User: The target is a histidine phosphatase family protein from Actinomycetota.

Target sequence: MTDIYLCRHGRTTMNVAGLLRGRLDPDLDLVGYAEARELGGLLGGLGLTRVISSPMVRAVETARPIAERAGLEVETDDRLLDRAYGPFDGTSSDELVEKYGSLDAAPGVEPAEEVVARGRAVLEELAAQPDGGPIVVVSHDAVIRRLLDELTPTPTHTEHVQPRTGCWSLLRTEGQSWELLMADSKDDPVETALATRSVHHEPVFSTGRPAT

Starting binder: SERERQQAEFEAARERVAARRDEYRARKGLPSPSSLAPLTEYQRRFLDALARETVDGDPTDDQIDLLDDLLAE

The predicted pose of the binder on its target:
Amino acid sequence: MTDIYLCRHGRTTMNVAGLLRGRLDPDLDLVGYAEARELGGLLGGLGLTRVISSPMVRAVETARPIAERAGLEVETDDRLLDRAYGPFDGTSSDELVEKYGSLDAAPGVEPAEEVVARGRAVLEELAAQPDGGPIVVVSHDAVIRRLLDELTPTPTHTEHVQPRTGCWSLLRTEGQSWELLMADSKDDPVETALATRSVHHEPVFSTGRPAT
Amino acid sequence: SERERQQAEFEAARERVAARRDEYRARKGLPSPSSLAPLTEYQRRFLDALARETVDGDPTDDQIDLLDDLLAE
């Protein structure tokens, strides 16, 4: 059994502006640094065994306060990189959707199935080497959104998780089975477990949040 | 050069932020920090972000508290 805290990096100015980041490497803005520090306070004391991040600076700098509090180094894995937007890095996501109908339809954008496949491979490798403690994984909206949909699909439609910057979702795995225990939270996981019951098959969702 | 100008602006921002941190700490009754060690890359990126976002106003106490934690290592 392995618990994975899947975290979206903190805010950048490009998030505020609605611009695609892809393989551009913007720093966190001040809110993003505050979000990263808060995540360190929430997650760093959980007895973490690993902290793994996308190598993008916004993700590494989000992971760093968590790892420092846990007494760990930040590991990086290229498979956690943001979706590649190719020639559209730095352009408005709304304008791209208007022009092509969707981000998926824009020529040169990394196929969604490749994004989910590489992200899933990381999580499955972590699950195959259990080490007795929870793991933090820091990545990007496009990766996290698709991983949660892929690993924890609902046969009848419910609202999809829309990850917020600086928030965590909790995945639990046992063998090849995945369960979403908490969706898109900014709360203390210890305090939440003590103060309110977690519905073991009905995660708490935060809906309608902006994705960028 | 443009690089020299940008470096001078960054250094001026560092000095303003250091003074603001001292002011904040004095107001809270905390001791003045000793000489600062060379900044890590993380600390430098944070100071850069703080400088960009406080052009039009003073940093908040929460922002300075975060800075104080980061600089204390």

Expert: The structures and binding effects that follow, however plausible, are computed and have not been measured.

User: What does Glu53Ile do, in the binder's second helix?

Expert: Glu53 has no known partners, because the starting design cannot be placed reliably on the target. The candidate ranks lower. Its placement is just as uncertain, so contacts offer no explanation, and the starting design remains the incumbent.

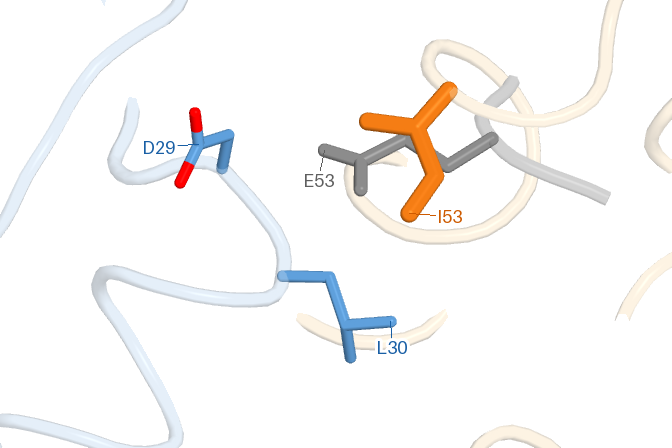
Glu53Ile near target Asp29 and Leu30, with the old side chain gray, the new one orange and the target's residues blue. In every panel, a dashed line is a polar contact in that particular model; the description keeps to bonds found in a majority of the models.

User: How about Tyr42Arg, earlier in that helix?

Expert: Tyr42 likewise has no contacts that can be trusted. The predicted effect is about neutral. Trading the aromatic ring for a positive charge leaves the binder without a settled position, and the swap is not kept.

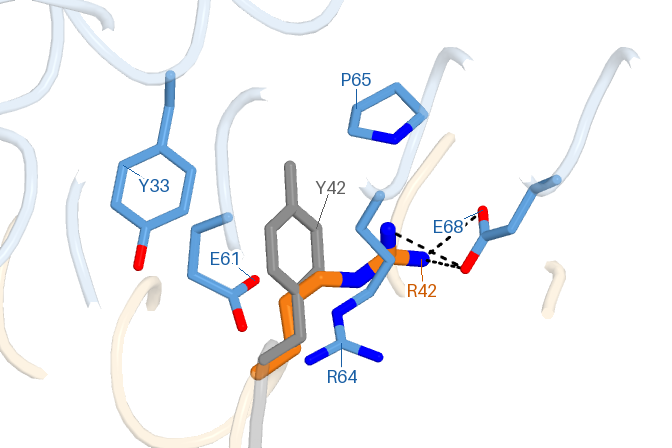
Tyr42Arg with target Tyr33, Glu61, Arg64, Pro65 and Glu68.

User: And Glu53Leu?

Expert: Against the same incumbent, where Glu53's partners are unknown, this swap is predicted to weaken binding. No dependable arrangement emerges. Together with isoleucine, it suggests that replacing the acid with a branched hydrocarbon does not help.

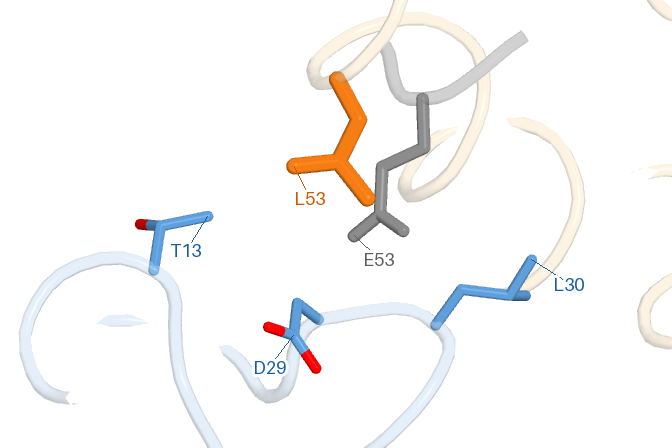
Glu53Leu beside target Thr13, Asp29 and Leu30.

User: What happens with Ala49Phe, one turn away?

Expert: Ala49 has no established contacts at this stage. With the large ring in its place, the candidate ranks lower. The binder still has no clear position, so the reason is unknown.

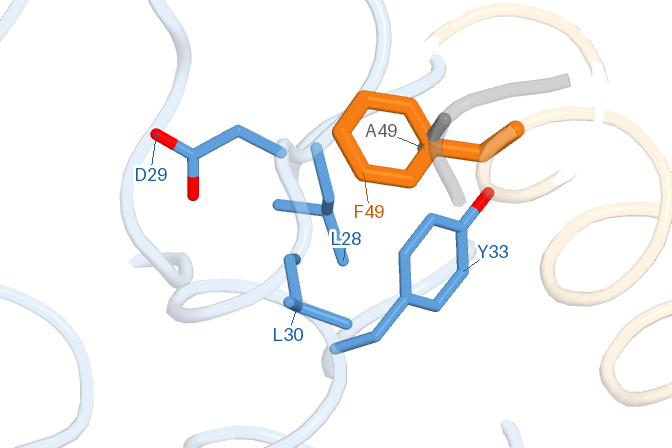
Ala49Phe with target Leu28, Asp29, Leu30 and Tyr33.

User: What about Glu53Gln?

Expert: The swap again starts from a glutamate with no assigned partners. It is predicted to strengthen binding greatly, and this candidate becomes the incumbent. The binder now takes a defined position, with Gln53 resting against target Asp29 and hydrogen bonding to the backbone of target Leu30. Glutamine keeps glutamate's reach but drops a negative charge that Asp29 would probably repel. Unlike isoleucine and leucine, it also keeps a tip that can hydrogen bond.

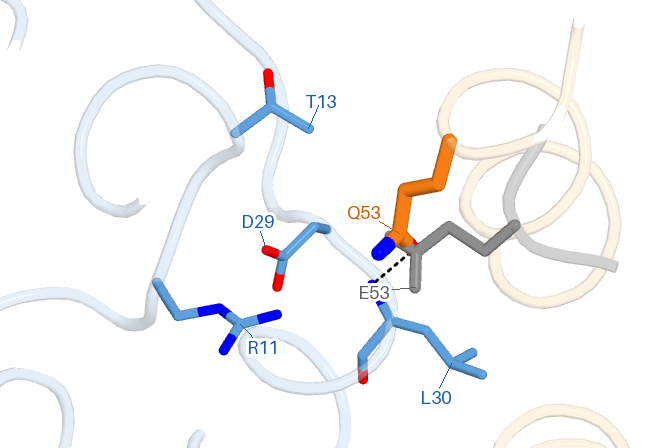
Glu53Gln among target Arg11, Thr13, Asp29 and Leu30.

User: From there, how does Gln53His fare?

Expert: It replaces the amide that touches target Asp29 and bonds to the Leu30 backbone. The candidate ranks far lower, and its placement becomes unreliable. Histidine can form hydrogen bonds, but its rigid ring may not present them where the flexible glutamine does.

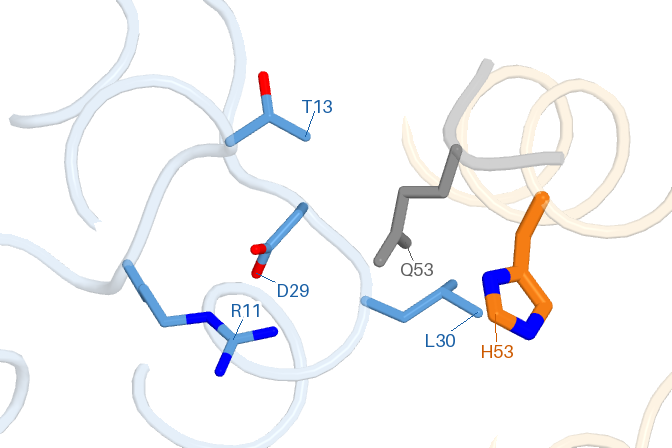
Gln53His and target residues Arg11, Thr13, Asp29 and Leu30.

User: And Gln53Tyr?

Expert: The same glutamine contacts, with target Asp29 and Leu30, are at stake. The predicted effect is strongly negative, with no clear docking left. Tyrosine is much bulkier and carries its polar group farther out, which probably suits this backbone site poorly.

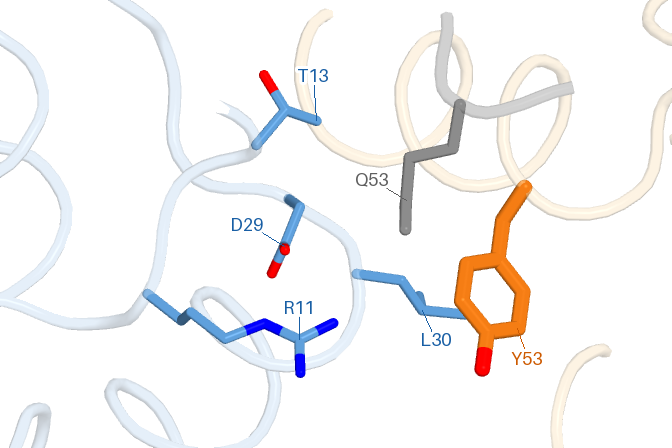
Gln53Tyr shown with target Arg11, Thr13, Asp29 and Leu30.

User: In the binder's third helix, what does Leu70Gln do?

Expert: Leu70 lies against target Leu30, Ala34 and Arg37. The swap is predicted to weaken binding sharply, and the binder loses its defined position. Those residues offer a largely nonpolar surface, counting the stem of the arginine, and an amide is likely a poor cover for it.

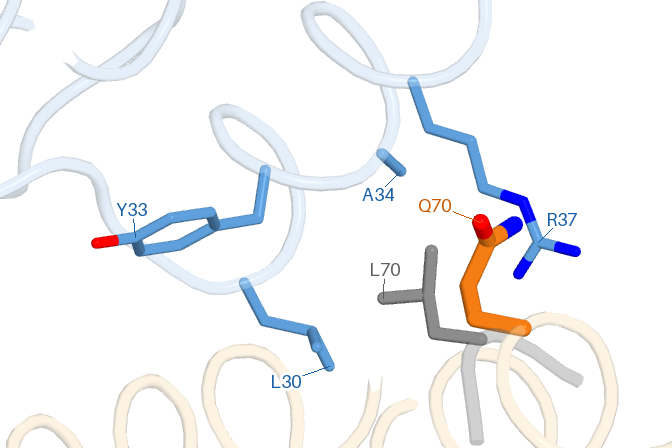
Leu70Gln next to target Leu30, Tyr33, Ala34 and Arg37.

User: What about Gln53Asn?

Expert: Gln53 reaches target Asp29 and the backbone of Leu30. With asparagine, the candidate ranks far lower and cannot be placed with confidence. The amide is the same but the chain is one carbon shorter, so reach appears to matter as well as chemistry. Gln53 stays.

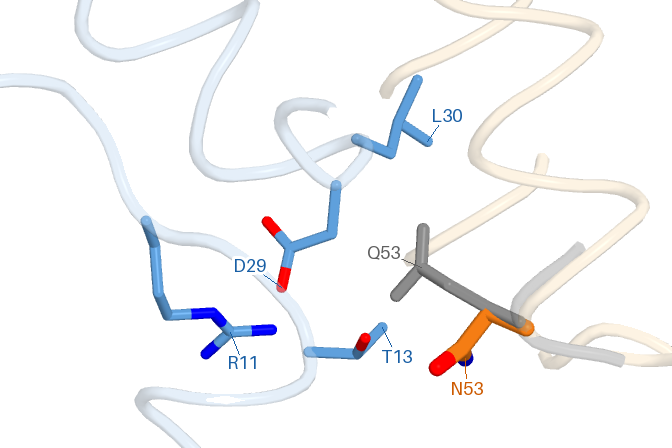
Gln53Asn laid onto the earlier design's pose, with target Arg11, Thr13, Asp29 and Leu30.

User: How does Leu66Phe turn out?

Expert: Leu66, in the third helix, sits against target Leu30 and Val31. The predicted effect is large and negative, and the arrangement of the pair becomes uncertain. Both side chains are hydrophobic, so the likely trouble is fitting a broad, flat ring where leucine sits.

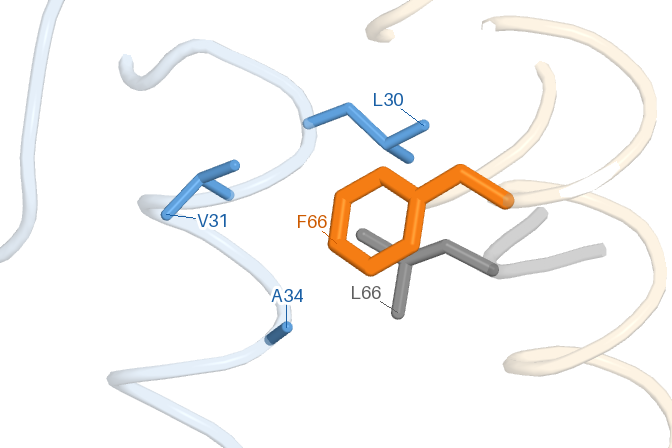
Leu66Phe beside target Leu30, Val31 and Ala34.

User: And Ala49Arg?

Expert: In the incumbent, Ala49 is tucked against target Asp29 and Tyr33. This candidate ranks far lower, with no trustworthy placement. Arginine could in principle pair with the aspartate, but there may be room only for a small residue. That would also fit the earlier result with phenylalanine.

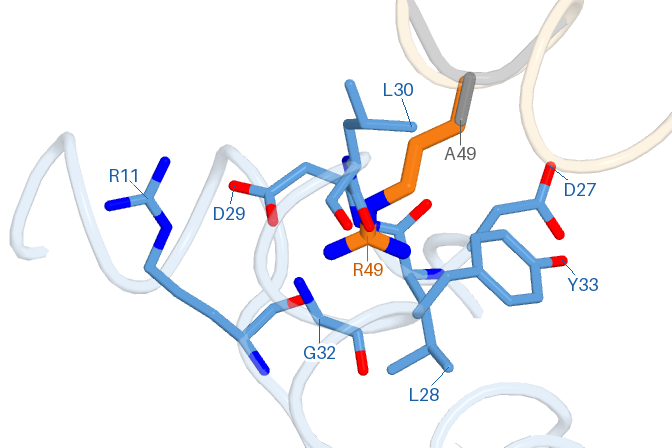
Ala49Arg laid onto the earlier design's pose, with target Arg11, Asp27, Leu28, Asp29, Leu30, Gly32 and Tyr33.

User: What does Asp22Ala do, in the binder's first helix?

Expert: Asp22 makes no lasting contact with the target. The candidate ranks higher and takes over as the incumbent, carrying Asp22Ala/Glu53Gln. Ala22 has no steady partner on the target either, so contacts do not explain the gain. Alanine favors helices more than aspartate does and might steady the binder's own fold.

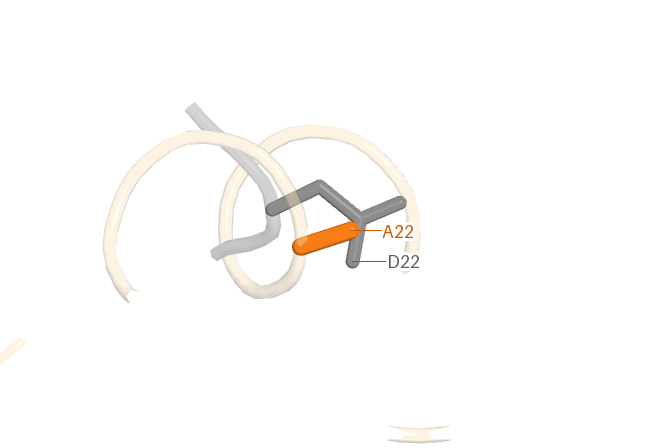
Asp22Ala, with no target residue close enough to be drawn.

User: How about Leu70Ile?

Expert: Leu70 touches target Leu30, Ala34 and Arg37, and its backbone now also hydrogen bonds to Arg37. Predicted binding weakens greatly, and the docking is no longer dependable. Isoleucine is as large and as nonpolar as leucine, but it branches next to the backbone. That may spoil the fit or make the helix less stable.

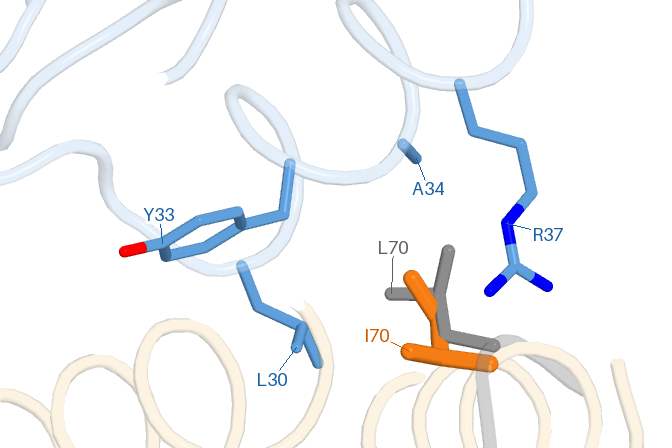
Leu70Ile laid onto the earlier design's pose, near target Leu30, Tyr33, Ala34 and Arg37.

User: And Leu70Val?

Expert: It replaces the same leucine, lying on target Leu30, Ala34 and Arg37. Here the predicted effect is strongly negative, and the binder's position is again unresolved. Valine branches like isoleucine and is smaller. Taken with glutamine, these results suggest that the site needs both leucine's shape and its nonpolar character.

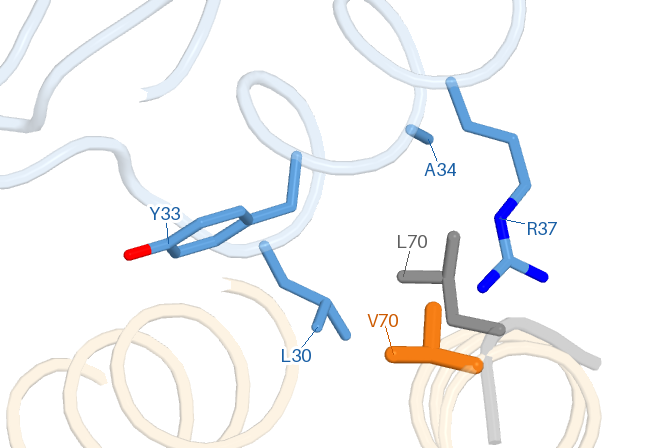
Leu70Val laid onto the earlier design's pose, with target Leu30, Tyr33, Ala34 and Arg37.

User: What happens with Glu9Arg, in the first helix?

Expert: Glu9 has no steady partner on the target. The candidate ranks far lower and has no reliable placement. Interface contacts do not account for this, though reversing the charge might disturb interactions within the binder. The incumbent is unchanged.

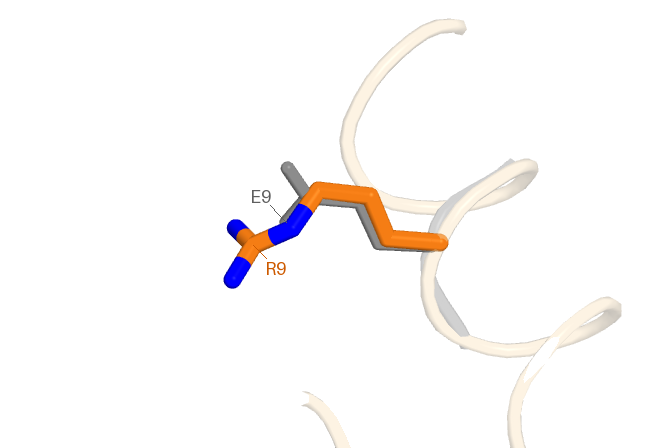
Glu9Arg laid onto the earlier design's pose, with no target residue near enough to be drawn.

User: What about Phe46Ala, in the second helix?

Expert: Phe46 rests on target Tyr33. The swap is predicted to strengthen binding by a large margin, and it is kept. Ala46 still touches Tyr33, while binder Tyr42 gains contact with target Tyr33 and Pro65. Binder Arg45 forms a salt bridge with target Asp27 and no longer sits close to the like-charged target Arg64. In exchange, binder Arg52 stops packing against target Asp27, and binder Leu70 leaves target Leu30. The phenyl ring may have been crowding Tyr33, so that removing it lets the helix settle into a better position.

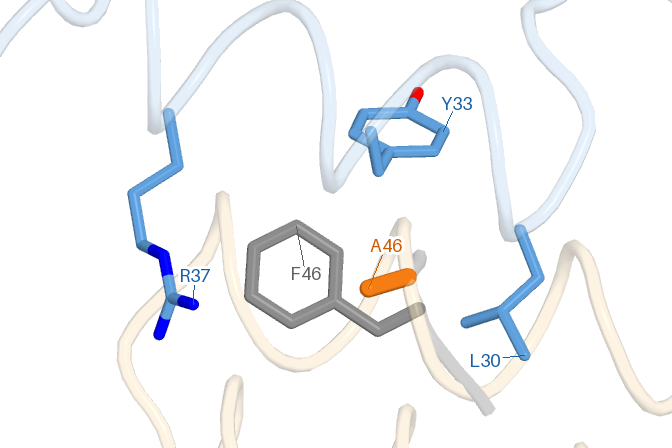
Phe46Ala with target Leu30, Tyr33 and Arg37.

User: Which design comes out best overall?

Expert: The one carrying Asp22Ala/Phe46Ala/Glu53Gln. It ranks far higher than the start, and its interface is predicted with confidence.

Final binder: SERERQQAEFEAARERVAARRAEYRARKGLPSPSSLAPLTEYQRRALDALARQTVDGDPTDDQIDLLDDLLAE

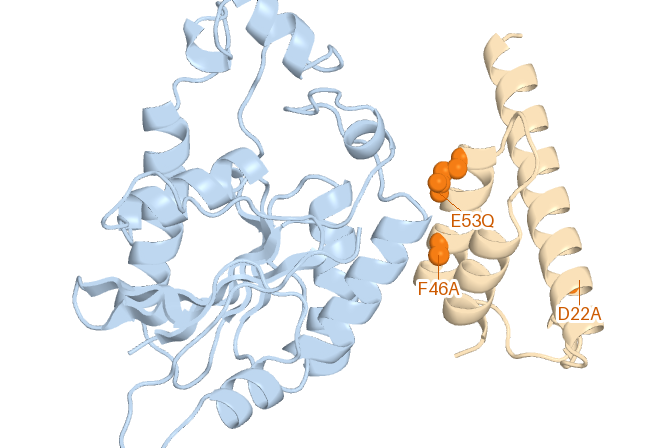
The whole final complex, with the target pale blue, the binder pale orange and the side chains that differ from the start as orange spheres.

User: So what does this target want from a binder?

Expert: The predictions favor two helices laid over the target's stretch from Asp27 to Arg37. On the binder's second helix, position 53 calls for glutamine, a neutral amide long enough to bond to the backbone of target Leu30 while touching Thr13 and Asp29. Alanine is favored at binder positions 46 and 49, close against target Tyr33.

The nonpolar core of the modelled interface is made of leucines. Binder Leu50, Leu66 and Leu67 cover target Leu30, with Leu66 also reaching Val31 and Ala34. Binder Leu70 lies on target Tyr33, Ala34 and Arg37.

Polar contacts surround that core. Binder Tyr42 touches target Tyr33 and Pro65 and hydrogen bonds to the backbone at Tyr33 and Glu61. Binder Arg45 pairs with target Asp27 and Glu61, while binder Arg52 pairs with Asp27 and bonds to the Leu28 backbone. Binder Asp69 and Glu73 meet target Arg37. These contacts rest on the final model alone, since of those positions only 42 is varied, and only before the binder has a defined position.

The predictions disfavor bulk at binder positions 46 and 49, phenylalanine at 66, and glutamine, isoleucine or valine at 70. At 53 they disfavor an acid, a hydrocarbon, a ring or a shorter amide. Away from the interface, they favor alanine over aspartate at 22 and glutamate over arginine at 9, for reasons the contacts do not reveal.